# Design review: a minibinder against a Reichenbachiella DUF4783 protein

A tyrosine stands out from the beta strands of the target, a DUF4783 domain-containing protein from Reichenbachiella. Nonpolar side chains lie beside it, with serines, a histidine and charged residues completing the site.

Target sequence: MKKSLLLAFTFLIALASYGQSTTDNVKLAMNAGSAKELIKYFNEVTELKIDDAGANYSKIQAESVLREFFQQNQVENFDYIHKGSSPEGLKYNIGMYNAKSGTYRVVILLKEVKGEYVVDTMNFNRE

Starting binder sequence: MIEEVRRLVEEGKRYLAESEDEEILDRAYNEIMRDVKEIVRRVGDGNLRAVAESVDGLKEAGMSPRAALKELATYLNGYLMFAEKLEKRRQ

This is the structural model for those sequences.
């Protein structure tokens, strides 16, 4: 029992550490339609654009913009259609944000900061 | 390489904005796709190759020329944003 329990516990800890990524968490936050959850993964300043209108925002400013966007465009689903990366600690994702109001194509750039990936850029464009 | 991709993105967006002629859009898709493949062959970038593979053959899979060109422009633009940021990090 003790050895089996220890192995199971160690396995569960490893799975939790291995299974969480910023890419996955951004997808979860998008599908929750939650600006508060989404900005947890943002850099301190993130370039956020909706239909080419936007700026570099602090987390607080980005949360306000995203809260309005999610209220006006209540999510039905968000899923990735393409992913890319480089060894220099940069990743990009292309996703589809589907809402009753319409569909947005979303480009998300992630960069590594102090061993964690954060959202550097998020660009929503109406299909 | 980045400038070449930027021109292709701008070209695709221009055709989508300015034309409703499916034959013109069909030729635009073919020309841009050919140019993307040539850049991939010359540079060998795995991320651009993945883009090319993702958007190649969309018309043969049943997409209209307009829809296929829109997908191509979307994927190239995502790559372009990524490539520009990567270039900046490499200095």
């Amino acid at each position: 029992m003790k050895k089996s329990l220890l192995l199971a516990f160690t396995f569960l800890i490893a799975l939790a550490s291995y299974g969480q990524s910023t890419t996955d968490n951004v997808k979860l936050a998008m599908n929750a339609g939650s600006a508060k959850e989404l900005i947890k993964y943002f850099n301190e300043v993130t370039e956020l654009k909706i239909d080419d209108a936007g700026a570099n925002y602090s987390k607080i400013q980005a949360e306000s913009v995203l809260r309005e966007f999610f209220q006006q465009n209540q999510v039905e689903n968000f899923d990735y259609i393409h992913k890319g990366s480089s060894p220099e600690g940069l990743k990009y994702n292309i996703g589809m944000y589907n809402a009753k109001s319409g569909t947005y194509r979303v480009v998300i750039l992630l960069k590594e900061v102090k061993g964690e990936y954060v959202v550097d850029t998020m660009n929503f464009n109406r299909e | 390489m980045i400038e070449e991709v930027r021109r292709l993105v701008e070209e695709g967006k221009r055709y989508l904005a300015e034309s409703e002629d499916e034959e013109i859009l069909d030729r635009a898709y073919n020309e841009i796709m050919r140019d993307v493949k040539e850049i991939v062959r010359r540079v060998g970038d795995g991320n651009l190759r993945a883009v090319a593979e993702s958007v190649d053959g969309l018309k043969e899979a049943g997409m209209s020329p307009r829809a296929a060109l829109k997908e191509l422009a979307t994927y190239l633009n995502g790559y372009l944003m990524f490539a520009e940021k990567l270039e900046k990090r490499r200095q």

The 91-residue minibinder meets this site with helices 3 and 4, and its F82 rests against that tyrosine, the target's Y92. All structures here are computational predictions, and each effect is calculated at the binding interface rather than measured. Every variant is made from and compared with the template, meaning the best design up to that point.

## 1. Y79L and R89Q

Both edits fall in binder helix 4. Y79 only grazes the target's Y92, while R89 hydrogen-bonds to the backbone of target E88 and leans on target L90.

Computed binding goes down sharply, and the starting design remains the template. The variant cannot be placed reliably on the target, so there are no new contacts to interpret, and either edit could be responsible.

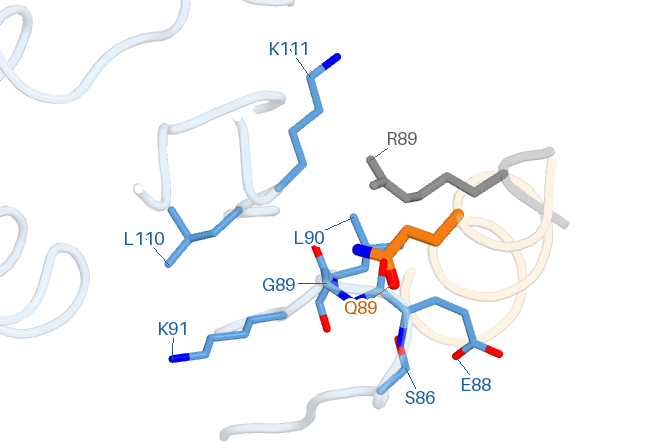
R89Q, laid onto the template's pose near target E88, G89 and L90, with the old side chain in gray, the new one in orange and target residues in blue. These views use one predicted model apiece and draw its polar contacts as dashes; a bond that most other predictions lack is treated as absent in the text.

## 2. G57A

This edit adds a methyl group in binder helix 3, where G57 has no consistent contact with the target.

The variant is a poorer predicted binder and is set aside. Its position on the target is uncertain, and the contacts do not explain the loss. The methyl may crowd the binder's own helices.

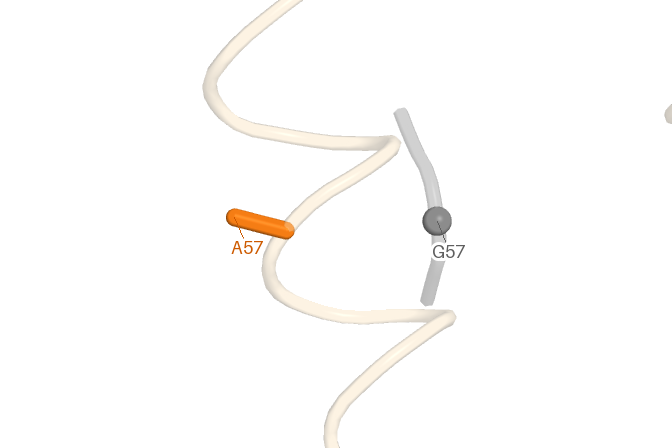
G57A, laid onto the template's pose, with no target residue close enough to be drawn.

## 3. G78V

Valine replaces G78 in binder helix 4. The glycine, having no side chain, only skims the target's Y92, I94 and V107.

Computed binding goes up substantially, and the variant becomes the template. V78 nestles against those same residues, and burying their nonpolar surface is the likely benefit.

The binder also shifts. Its G46 backbone now hydrogen-bonds to target E88, and its N47 trades a bond to the target's S85 backbone for one to S86. Binder V51 leaves target H82, binder Y75 loses its bond to the target's I81 backbone, and binder D45 approaches the like-charged target E88. The gain may therefore reflect the whole rearrangement.

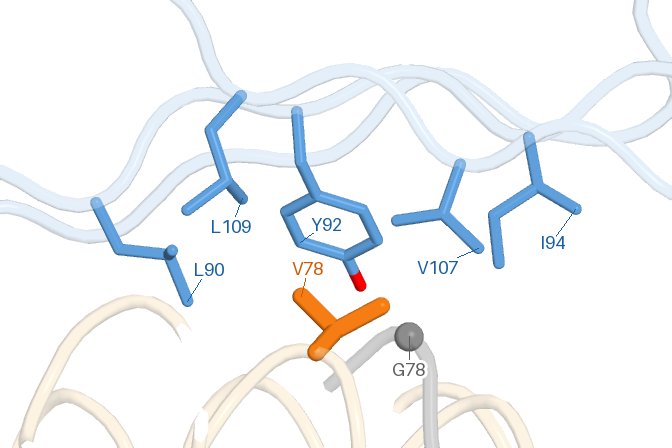
G78V beside target L90, Y92, I94, V107 and L109.

## 4. V78M

The binder's V78, seated against target Y92, I94 and V107, becomes a longer, more flexible methionine.

This makes a poorer predicted binder, so valine stays. M78 keeps those partners and reaches target L109, and binder E71 gains a hydrogen bond to target H82. However, binder V51, T74 and M81 lose their packing against target Y92, I94 and L109, respectively. The longer side chain seems to make its contacts at its neighbours' expense.

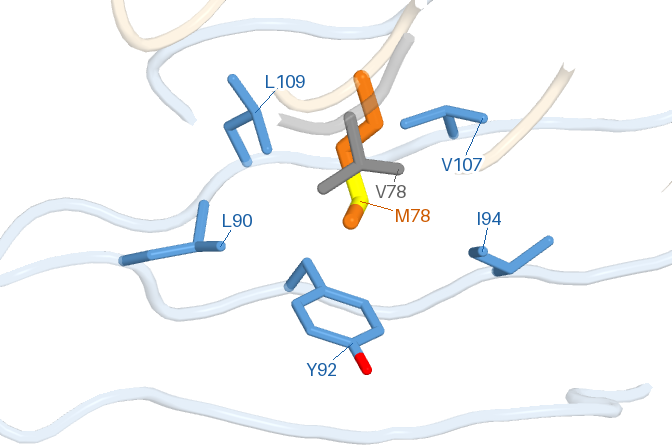
V78M among target Y92, I94, V107 and L109.

## 5. A50H and K85A

Binder A50, in helix 3, rests against target S86. K85, in helix 4, forms salt bridges with target E47 and D120 and a hydrogen bond with target T121.

With both replaced, computed binding goes down, and neither edit is kept. H50 retains the S86 contact and adds packing and a hydrogen bond with target Y92, while A85 scarcely reaches target L109 and D120. Losing the lysine's polar network plausibly outweighs the new contacts, although the histidine could carry its own cost.

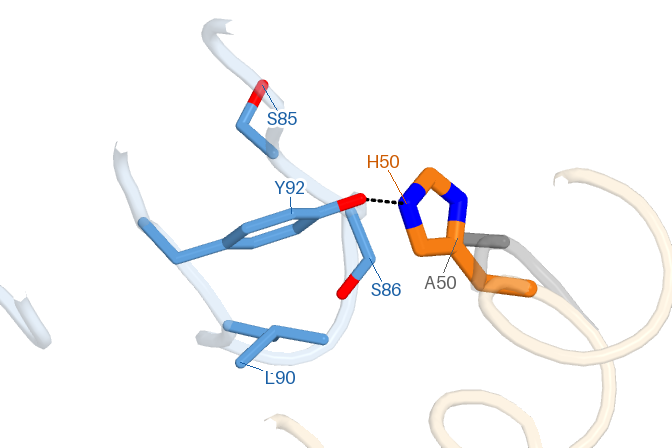
A50H near target S85, S86, L90 and Y92.

## 6. T74V

In binder helix 4, T74 lies against target I94 and R105. Valine keeps its branched shape but has a methyl in place of the hydroxyl.

The result is a better predicted binder, and T74V joins G78V in the template. V74 stays against R105 but no longer against I94, and binder K85 gains packing with target E47. The contacts give no clear reason for the gain, though a partly buried methyl may cost less than a hydroxyl stripped of water.

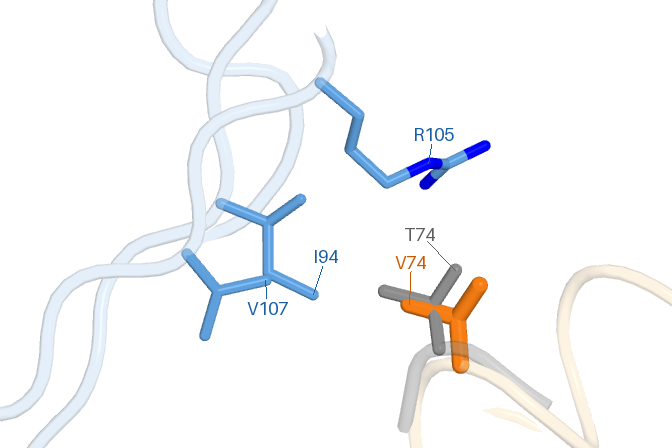
T74V beside target I94, R105 and V107.

## 7. K70L and K85Q

These edits remove positive charge from binder helix 4. K70 pairs with target E127, while K85 pairs with target E47 and D120 and hydrogen-bonds to target T121.

Computed binding goes down steeply, and the template keeps both lysines. L70 finds no lasting partner. Q85 hydrogen-bonds to E47 and T121 but, being neutral, cannot form salt bridges. Binder M81 gains contact with target N123, and binder K88 pairs with target E47, without making up the difference. The lost charge pairs are the likely cause, though the share of each edit is unknown.

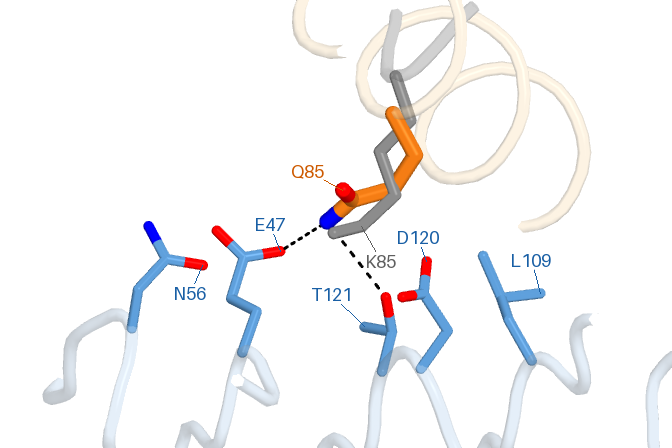
K85Q near target E47, D120 and T121.

## 8. Y79F

Phenylalanine removes only the hydroxyl from binder Y79, which has no persistent target contact in this template.

The variant is a much poorer predicted binder and is dropped. No dependable binding arrangement emerges, and interface contacts cannot account for that. The hydroxyl may support the binder's own structure, which would also make Y79L a suspect in variant 1.

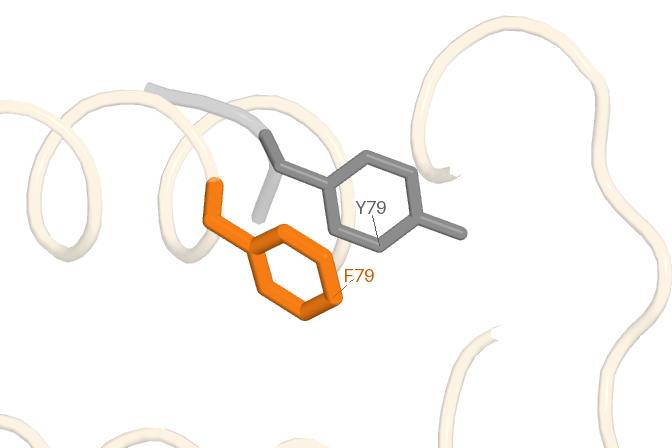
Y79F, with no target residue near enough to be drawn.

## 9. E71Q

E71, in binder helix 4, forms a salt bridge with target R105. Glutamine is nearly the same size but uncharged.

Computed binding goes down, so E71 is retained. Q71 makes no stable contact with the target, suggesting that the negative charge is what holds this side chain to the arginine.

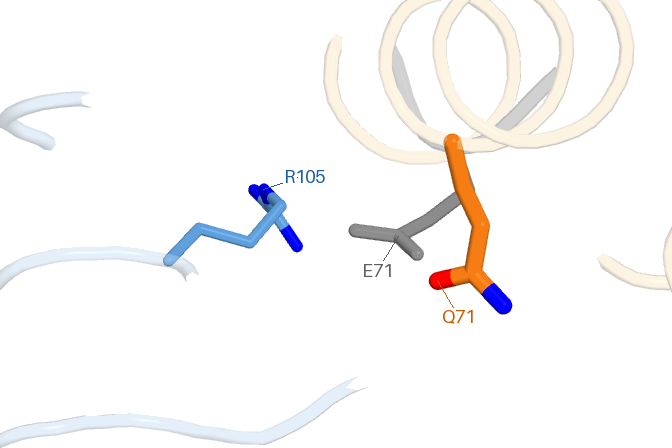
E71Q beside target R105.

## 10. A50R

The binder's small A50, which sits against target S86, becomes a long, positively charged arginine.

A far poorer predicted binder results, and alanine stays. R50 hydrogen-bonds to the target's S85 backbone, but target E88 loses its bond to the binder's G46 backbone and its packing with binder N47. Relief of the repulsion between binder D45 and target E88 does not compensate. The bulk probably pushes this end of helix 3 off the target's loop, and size may also have counted against histidine in variant 5.

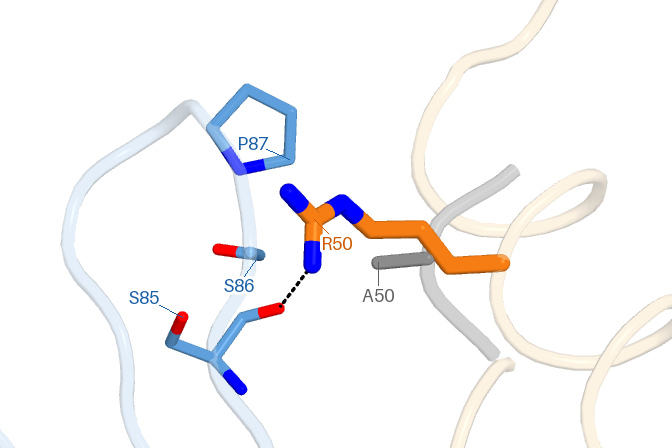
A50R near target S85, S86 and P87.

## 11. S54V and V78G

S54, in binder helix 3, hydrogen-bonds to target H82 and becomes valine. Binder V78, now resting on target Y92 and V107, returns to glycine.

Computed binding goes up, giving a template that differs from the start by S54V and T74V. V54 only brushes H82, and G78 has faint contact with target Y92, I94 and V107. The binder shifts again: its N47 and Y75 regain their bonds to the backbones of target S85 and I81, and Y75 settles against I81. The bonds from binder G46 to target E88 and from binder N47 to target S86 disappear, as does the repulsion at binder D45.

Given valine's large benefit in variant 3, the best residue at binder position 78 may depend on its neighbours and on the pose. Neither edit is tested alone on this template, so the gain belongs to the pair.

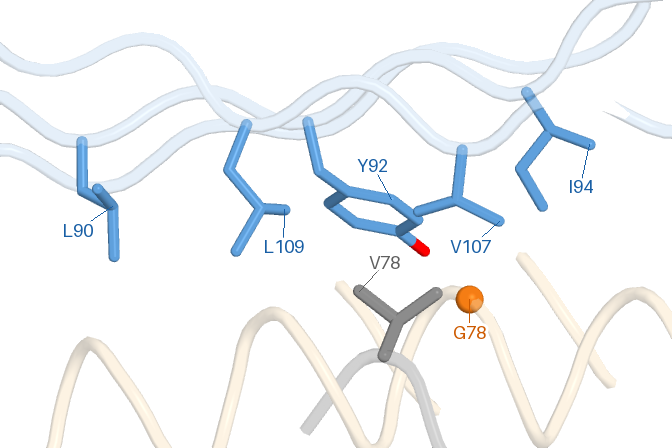
V78G beside target L90, Y92, I94, V107 and L109.

## 12. N47Y and R89M

Both binder residues hydrogen-bond to the target's backbone, N47 at S85 and R89 at E88 and E112.

Together the edits make a much poorer predicted binder, and the template is unchanged. The modelled complex is too uncertain to show new contacts. A tyrosine ring may not fit where the short asparagine reaches the backbone, but this variant alone cannot separate the edits.

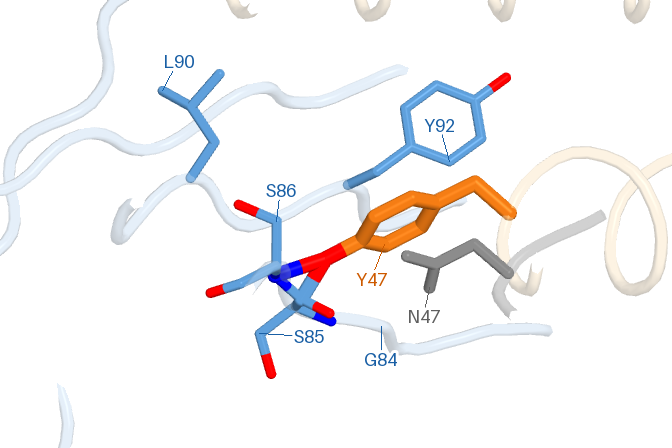
N47Y near target G84, S85, S86, L90 and Y92.

## 13. V74F and G78N

These edits enlarge positions one turn apart on binder helix 4. V74 contacts target R105, and G78 lies just within reach of target Y92, I94 and V107.

Computed binding goes down by a wide margin, and both edits are discarded. The variant has no well-defined placement. The phenylalanine may crowd the strands, or the asparagine may bury a polar amide against nonpolar side chains.

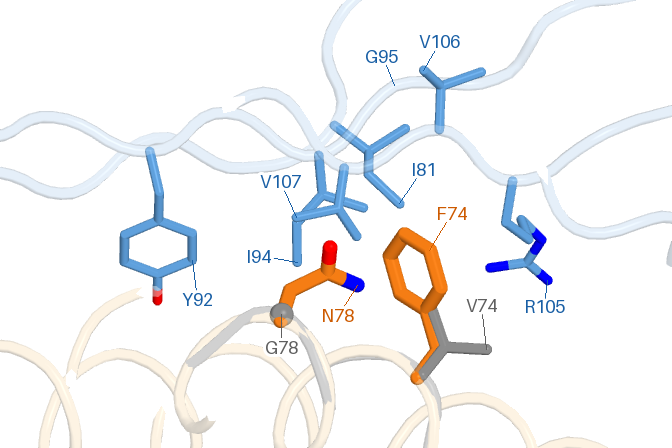
V74F and G78N, laid onto the template's pose near target Y92, I94, R105 and V107.

## 14. R89M

Methionine replaces binder R89, this time as the only edit. The arginine hydrogen-bonds to the backbones of target E88 and E112.

This variant is a better predicted binder and takes over as the template. M89 lies against target L90, as binder K85 now does too. K85 loses its salt bridge to target E47, and binder F82 loses contact with target K91. Covering the leucine with a nonpolar side chain appears to be worth more than hydrogen bonds that water could also supply. The result points to N47Y, alone or in combination, as the trouble in variant 12.

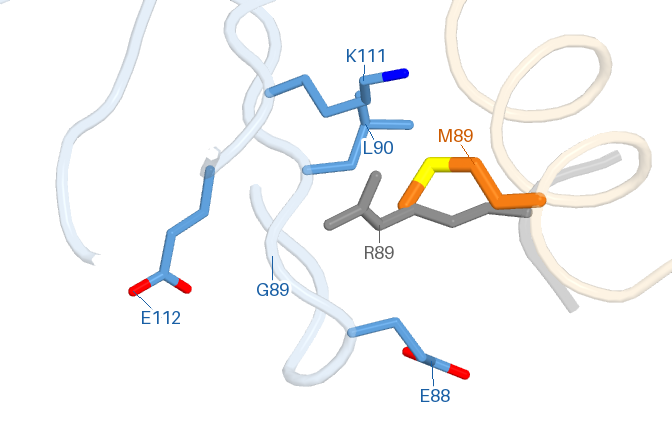
R89M beside target E88, L90 and E112.

## 15. F82I

The ring of binder F82 spans target S85, S86, L90 and Y92. Isoleucine is also nonpolar, but shorter and branched.

Computed binding goes down heavily, and phenylalanine stays. The prediction yields no trustworthy complex. Hydrophobicity alone seems insufficient here, probably because a broad, flat ring is needed to cover this stretch of the strands.

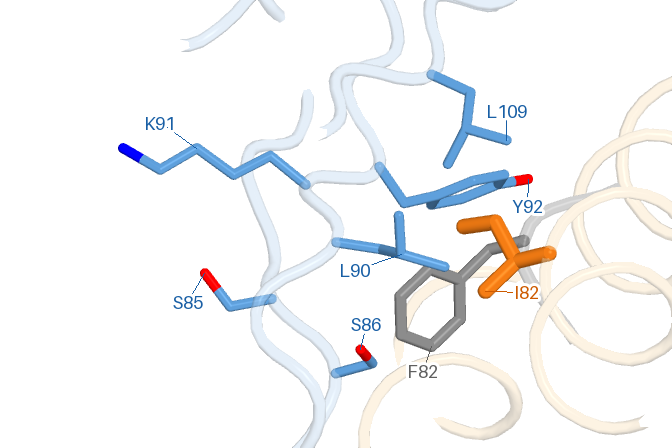
F82I among target S85, S86, L90 and Y92.

## 16. G78K

Lysine replaces binder G78, which lightly contacts target Y92, I94 and V107.

The variant is a far poorer predicted binder and is not carried forward. It cannot be positioned with confidence. A long side chain probably fits poorly here, as methionine suggested, and lysine would also bring a charge onto a largely nonpolar patch.

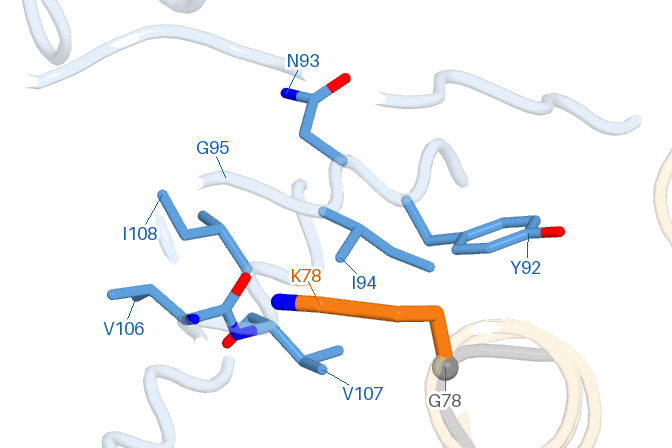
G78K, laid onto the template's pose near target Y92, I94 and V107.

## The final design

The best design overall is variant 14, which carries S54V, T74V and R89M. It is a far better predicted binder than the starting design, and its interface is modelled with confidence.

Final binder sequence: MIEEVRRLVEEGKRYLAESEDEEILDRAYNEIMRDVKEIVRRVGDGNLRAVAEVVDGLKEAGMSPRAALKELAVYLNGYLMFAEKLEKMRQ

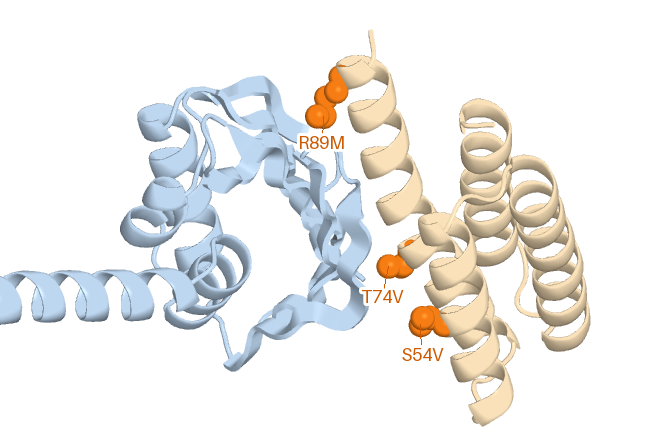
The whole final complex, with the target in pale blue, the binder in pale orange and the side chains changed by S54V, T74V and R89M as orange spheres.

## What this target wants from a binder

The predictions favor a helix with a largely nonpolar face laid across the target's strands. At its centre, they favor an aromatic ring at binder position 82, against target L90 and Y92. Binder L86 and M89 add cover on L90, while binder M81 meets target V107 and binder Y75 meets target I81 and H82. Valine is preferred to threonine at binder position 74. Position 78 suits a small residue with no polar side chain: valine in one pose, or glycine alongside binder V54 in the other.

Around this core, the predictions favor complementary charges, with binder E71 facing target R105 and binder K85 facing target D120. The support for E71 is direct, whereas that for the binder's K70 and K85 comes from paired edits. Binder R90 also pairs with target E88, though it is untested. On helix 3, compact residues are favored near target S85 and S86, with asparagine at 47 bonding to the backbone and alanine at 50.

The predictions argue against bulky residues at binder positions 47 and 50, long or charged ones at 78, loss of the ring at 82, and neutralizing the charge pairs. They also favor keeping binder G57 and Y79, where even minimal edits lower computed binding despite little or no contact with the target.